Side-chain changes in a minibinder modelled against a flavoprotein

The surface that the binder covered on its target, a flavoprotein, combined a helical patch bearing phenylalanine, tryptophan and alanine side chains with loops offering backbone groups and polar side chains for hydrogen bonding. The binder was a minibinder of 84 residues. All structures and outcomes here came from computer prediction, and none was checked by experiment.

Target sequence: MRTRGVLYVVGSAGAPIFGIGGFLAKAKAAGWDTCLLLTPIAADWLSAELPTLAEATGRPVRVADRRPGEPRPFPDPDAVLAAPLTFKSLNKWALGLSDSVAIGTLNAALGARVPTVAAPCFSPDLAAHPQTAKSLDVLRACGVRLAEGPGPDDDSGNAFWAGVLAQLDEL

Starting binder sequence: GRVDVEAVERRLDAGELTYAEAMEAAARLMVQLGVPGEDDEPEDFEQMKGRRSRNPDFTPEEQDRMIDLLLKIFAFLREMQRQQ

At the start, M23, A26 and A27 in the binder's helix 2 gathered around target F18, while M30 and, from helix 4, F74 lay against target W45. A binder loop containing P36, E38 and D39 hydrogen-bonded to target A15, A13 and K88. Each candidate was made from, and compared with, the best design so far, called the working design. Residues belong to the binder unless marked as the target's.

1. Q84F was predicted to be tolerated, leaving the rank about the same. The terminal glutamine had rested against target A48, whereas phenylalanine only grazed it, so the larger nonpolar group apparently found little to cover. E24 and R28 gained contact with target S156, but the starting sequence remained the working design.

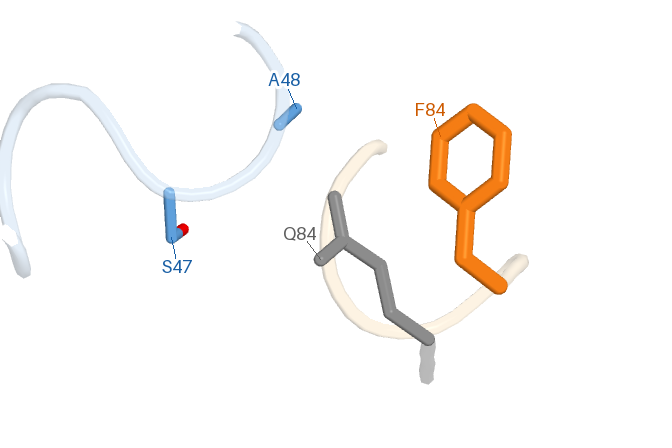
Q84F is shown near target S47 and A48, with the old side chain gray, the new one orange and target residues blue. Throughout, dashed lines are the polar contacts of just the one model drawn; the description keeps to bonds found in a majority of the models.

2. Y19L ranked far higher and was carried forward. In helix 2, tyrosine had touched target A48 and E49, while leucine touched only A48. Elsewhere, E38 reached target W45, Q81 met target A48, and Q84 hydrogen-bonded to the backbone of that alanine. A smaller aliphatic side chain may have let the binder settle more closely against this target helix.

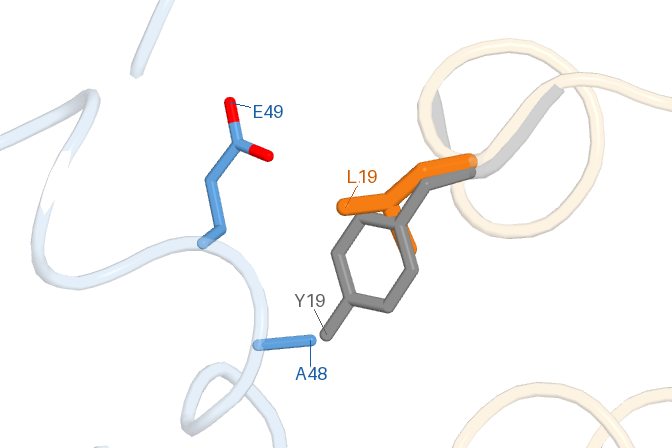
Y19L is shown beside target A48 and E49, with the old binder superimposed on the new pose.

3. R28K+L77S was far inferior by the score and was discarded. Lysine in helix 2 preserved the positive charge and the contact with target D155. In helix 4, serine exchanged leucine's marginal contact with target F18 for hydrogen bonds to target S47. The pose shifted, and E38 lost its hold on target A13 and W45. The new polar bonds may not have repaid that rearrangement, although neither mutation was tested alone.

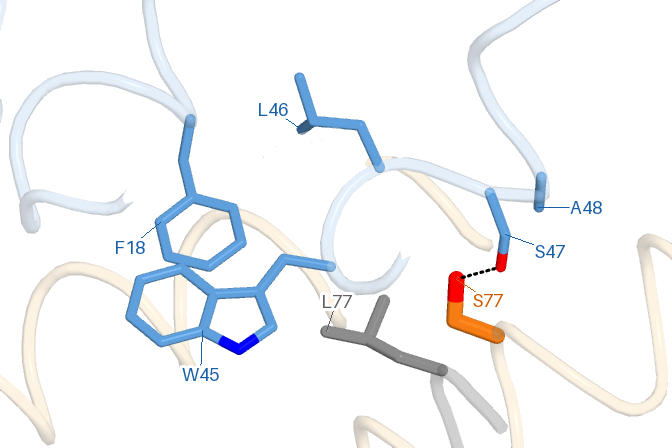
L77S is shown with target F18, W45, L46, S47 and A48.

4. D40I ranked far lower and was not kept. This loop aspartate had hydrogen-bonded to both the backbone and the side chain of target S123. Isoleucine, whose side chain cannot form such bonds, ended up at the fringe of target I41 and W45. In the shifted pose, E38 left target A13 for target S123 and L126, and P36 lost target F122. The contacts did not reveal which change mattered most.

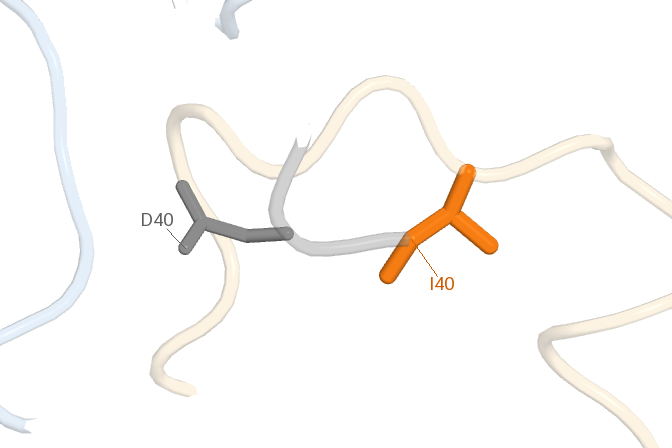
D40I is shown with the old binder overlaid on the new pose and no target residue near enough to draw.

5. A27F+P36Y was predicted to be damaging and was set aside. At position 27 in helix 2, phenylalanine kept target A15 but traded target F18 for target P16, S156 and G157. In the loop, tyrosine retained proline's contacts and added target C121 and P150. Touching more residues was therefore no guarantee of a better fit. Bulk may have been unwelcome at either site, but the pair did not separate them.

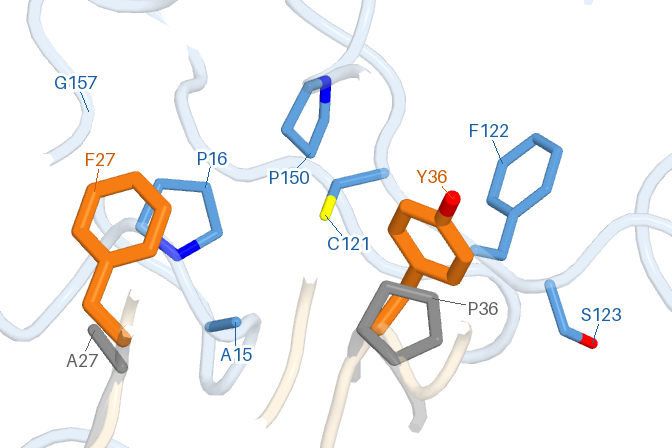
A27F+P36Y is shown among target A15, P16, C121, F122, S123, P150 and G157.

6. M30L left the ranking essentially unchanged and was not adopted. Leucine occupied methionine's place in helix 2 against target A15 and W45, suggesting that either nonpolar side chain suited the patch. The pose nevertheless moved: D39 replaced E38 as the backbone partner of target A13, and G1 hydrogen-bonded to target D155.

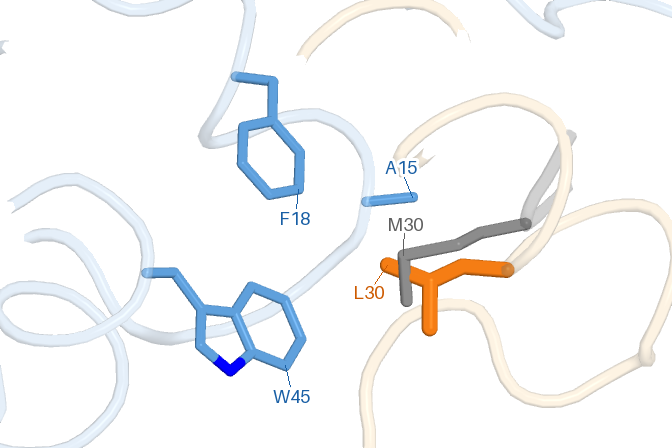
M30L is shown against target A15, F18 and W45.

7. P36E+D40Y was far less likely to bind, by the model, and was rejected. P36 had lain against target F122 and S123 while bonding through its backbone to target A15, and D40 had bonded to target S123. The candidate could not be placed reliably, so its contacts were unknown. Removing a rigid proline and a polar anchor together may have disorganized the loop.

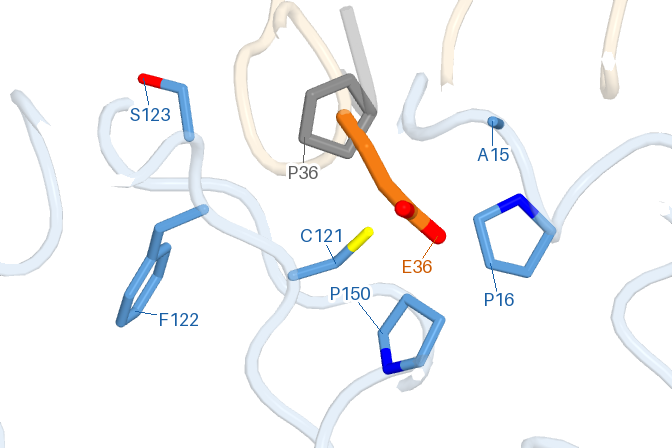
P36E is shown with target A15, P16, C121, F122, S123 and P150.

8. D40Y ranked far worse, and the working design stood. Like isoleucine, tyrosine gave up the bonds to target S123 and only brushed target I41 and W45. The pose again shifted, separating P36 from target F122 and E38 from target A13. This mutation was thus sufficient for a large drop without P36E, whose own effect remained unknown.

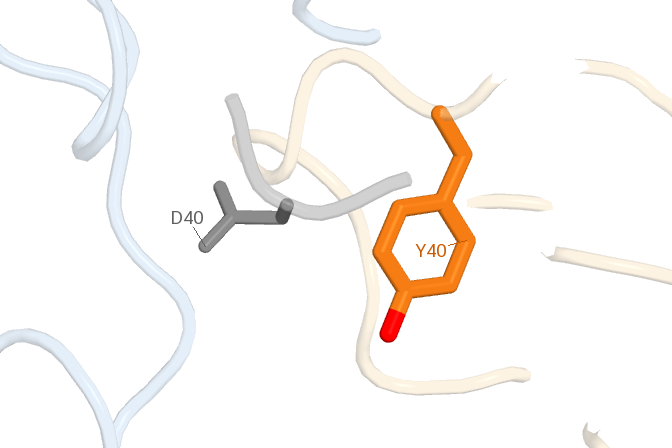
D40Y is shown with the old binder aligned to the new pose and no target residue within drawing range.

9. M30L+D40L was superior by the score, and both mutations entered the working design. L30 kept the contacts with target A15 and W45, while L40 lost target S123 and scarcely reached target I41 and W45. As the pose shifted, G37 formed a backbone hydrogen bond with target F87, G1 bonded to target D155, and E38 moved to target L126. Since M30L alone had been neutral, D40L appeared to help in its presence, perhaps by rearranging the loop. The aspartate's bonds were evidently dispensable here, but the contacts did not explain why leucine fared so differently from isoleucine and tyrosine, both tested alongside M30.

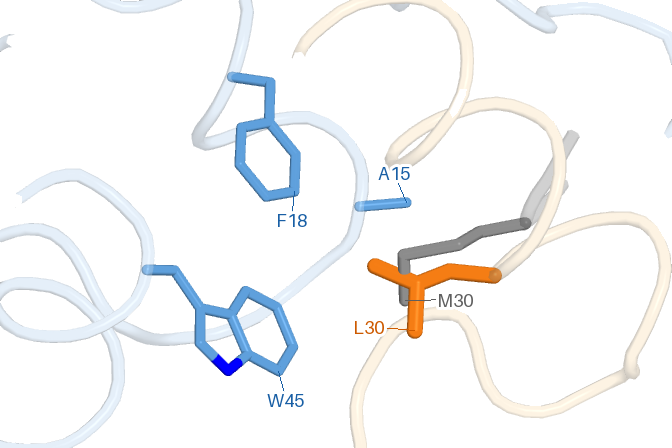
The M30L mutation of this pair is shown with target A15, F18 and W45.

10. Q81A was predicted to be advantageous and was retained. Alanine in helix 4 lay against target S47 and A48, just as glutamine had. The unchanged contacts offered no clear explanation, although a methyl group might fit this spot without the cost of immobilizing a long polar side chain, and alanine generally favors helices.

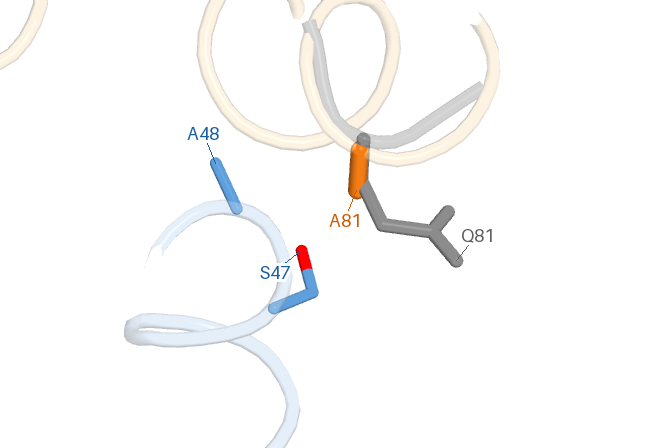
Q81A is shown facing target S47 and A48.

11. E41T ranked level with the working design and was not taken forward. Both loop residues touched target I41. That nonpolar neighbor offers nothing to a carboxylate, which may be why the charge could be removed without consequence.

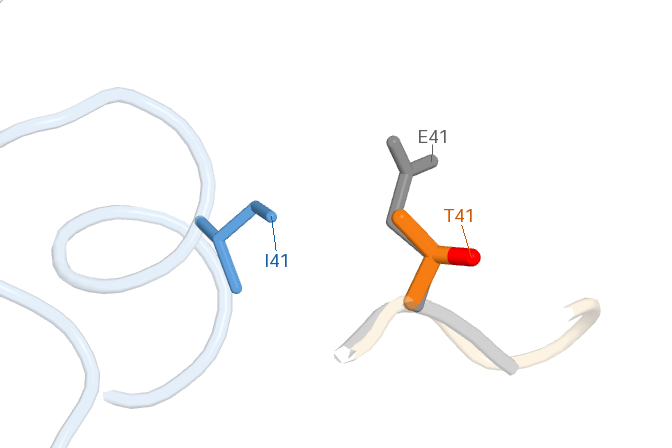
E41T is shown next to target I41.

12. L40F+F74Y ranked lower and was dropped. Phenylalanine in the loop remained at the edge of target I41 and W45, tyrosine in helix 4 stayed against target W45, and E38 gained a hydrogen bond to target S123. An added hydroxyl might suit the nonpolar patch poorly, or the loop might accommodate a ring badly, but the contacts did not distinguish these possibilities.

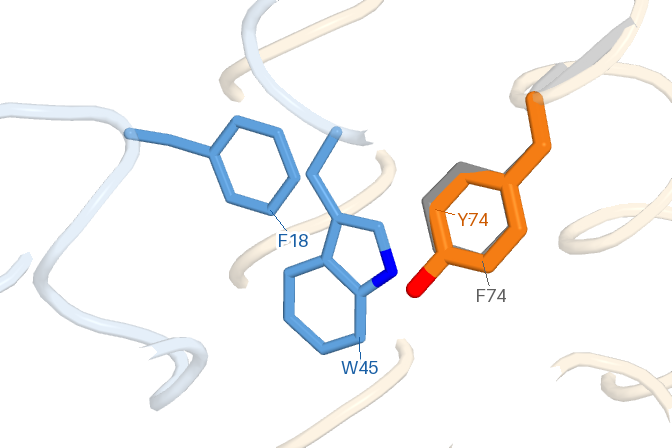
F74Y is shown beside target F18 and W45.

13. L40P+F74Y was predicted to be severely damaging and was also dropped. L40 had skimmed target I41 and W45, and F74 had rested on that tryptophan, but no dependable pose emerged for their replacements. The only difference from candidate 12 was proline at position 40, suggesting that its constrained backbone or missing amide hydrogen disturbed the loop.

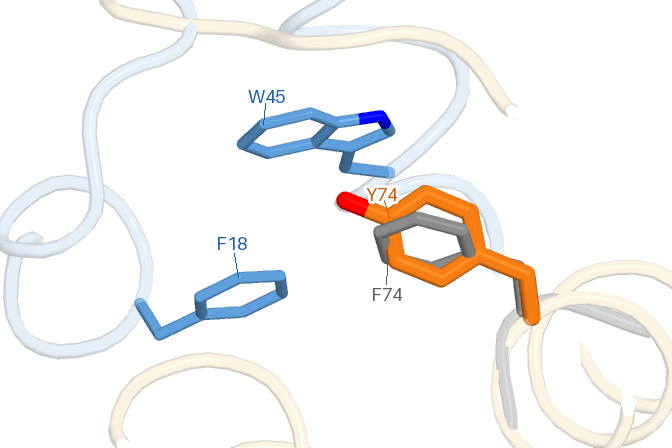
F74Y is shown with target F18 and W45, with the variant superimposed on the earlier design's pose.

14. M80K was neither superior nor inferior by the score, so methionine stayed. Both side chains in helix 4 made only glancing contact with target A48. The position was probably peripheral enough to accept a charge.

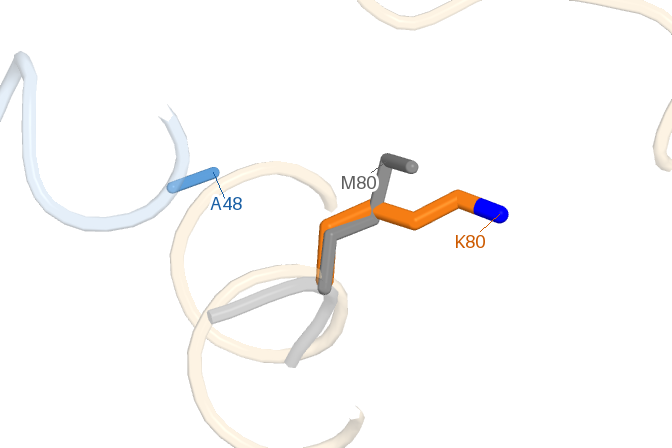
M80K is shown near target A48.

15. D39Y made binding far less likely, by the model, and was rejected. The loop aspartate had nestled against target A13, T86 and K88, hydrogen-bonding to the alanine's backbone and to the threonine. Tyrosine lost all of this and touched target I41 instead. The bond from G37 to target F87 and the contact of E41 with target I41 also disappeared. A short hydrogen-bond acceptor seemed to fit this polar site in a way that a large ring could not.

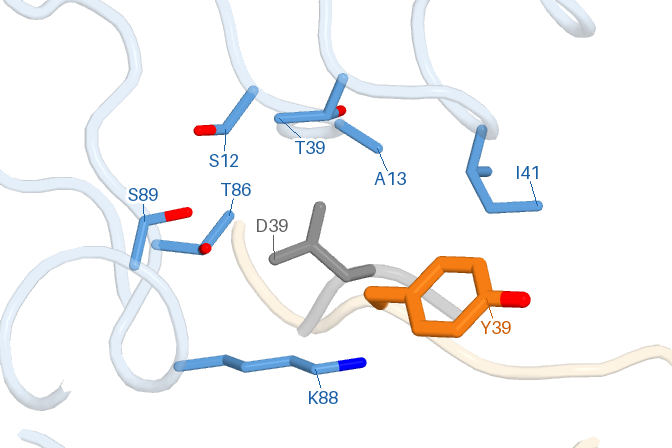
D39Y is shown among target S12, A13, T39, I41, T86, K88 and S89.

16. E38V was predicted to be tolerated, with no real change in rank, and was not adopted. Glutamate in the loop had touched target L126, whereas valine made only faint contact with target A13. G37 lost its bond to target F87, and D39 lost a bond to target A13. In exchange, the L40 backbone bonded to target W45 and P42 met target D44, although E41 came near that residue's like charge. The gains and losses may have roughly cancelled.

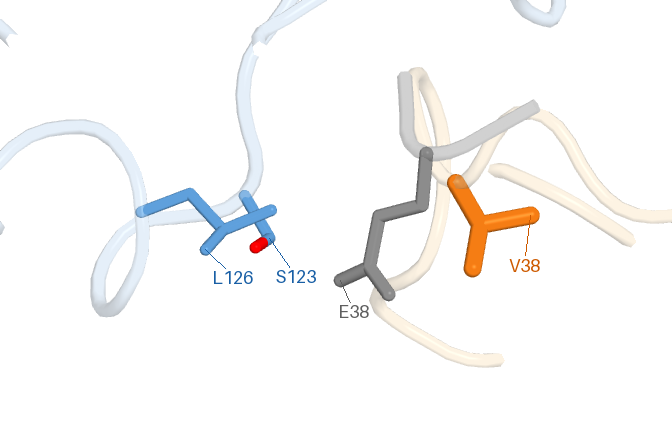
E38V is shown with target S123 and L126.

The best design overall carried Y19L+M30L+D40L+Q81A. It ranked far better than the start, and its interface was predicted with confidence.

Final binder sequence: GRVDVEAVERRLDAGELTLAEAMEAAARLLVQLGVPGEDLEPEDFEQMKGRRSRNPDFTPEEQDRMIDLLLKIFAFLREMARQQ

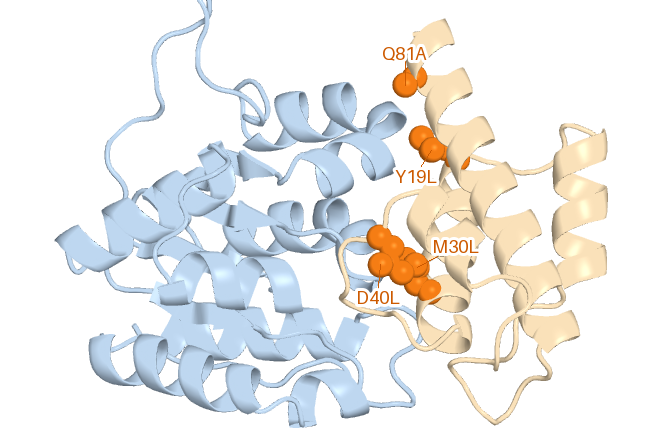
The final complex is shown with the target pale blue, the binder pale orange and the side chains of Y19L+M30L+D40L+Q81A as orange spheres.

Against this target, the predictions favored a nonpolar helical face beside a hydrogen-bonding loop. M23, A26 and A27 covered target F18, while F74 and leucine or methionine at position 30 covered target W45. Near target A48, smaller nonpolar side chains were preferred: leucine over tyrosine at 19 and alanine over glutamine at 81. R28 met target D155 and R78 formed a salt bridge with target D44, although neither was varied alone. In the loop, the backbones of P36 and G37 bonded to target A15 and F87, and the site at target A13 and T86 strongly favored aspartate over tyrosine at 39. Positions 38, 41, 80 and 84 tolerated the replacements tried. At 40, leucine was favored alongside L30, whereas isoleucine and tyrosine were strongly disfavored alongside M30. The predictions also argued against R28K+L77S, A27F+P36Y, and F74Y combined with phenylalanine or proline at 40.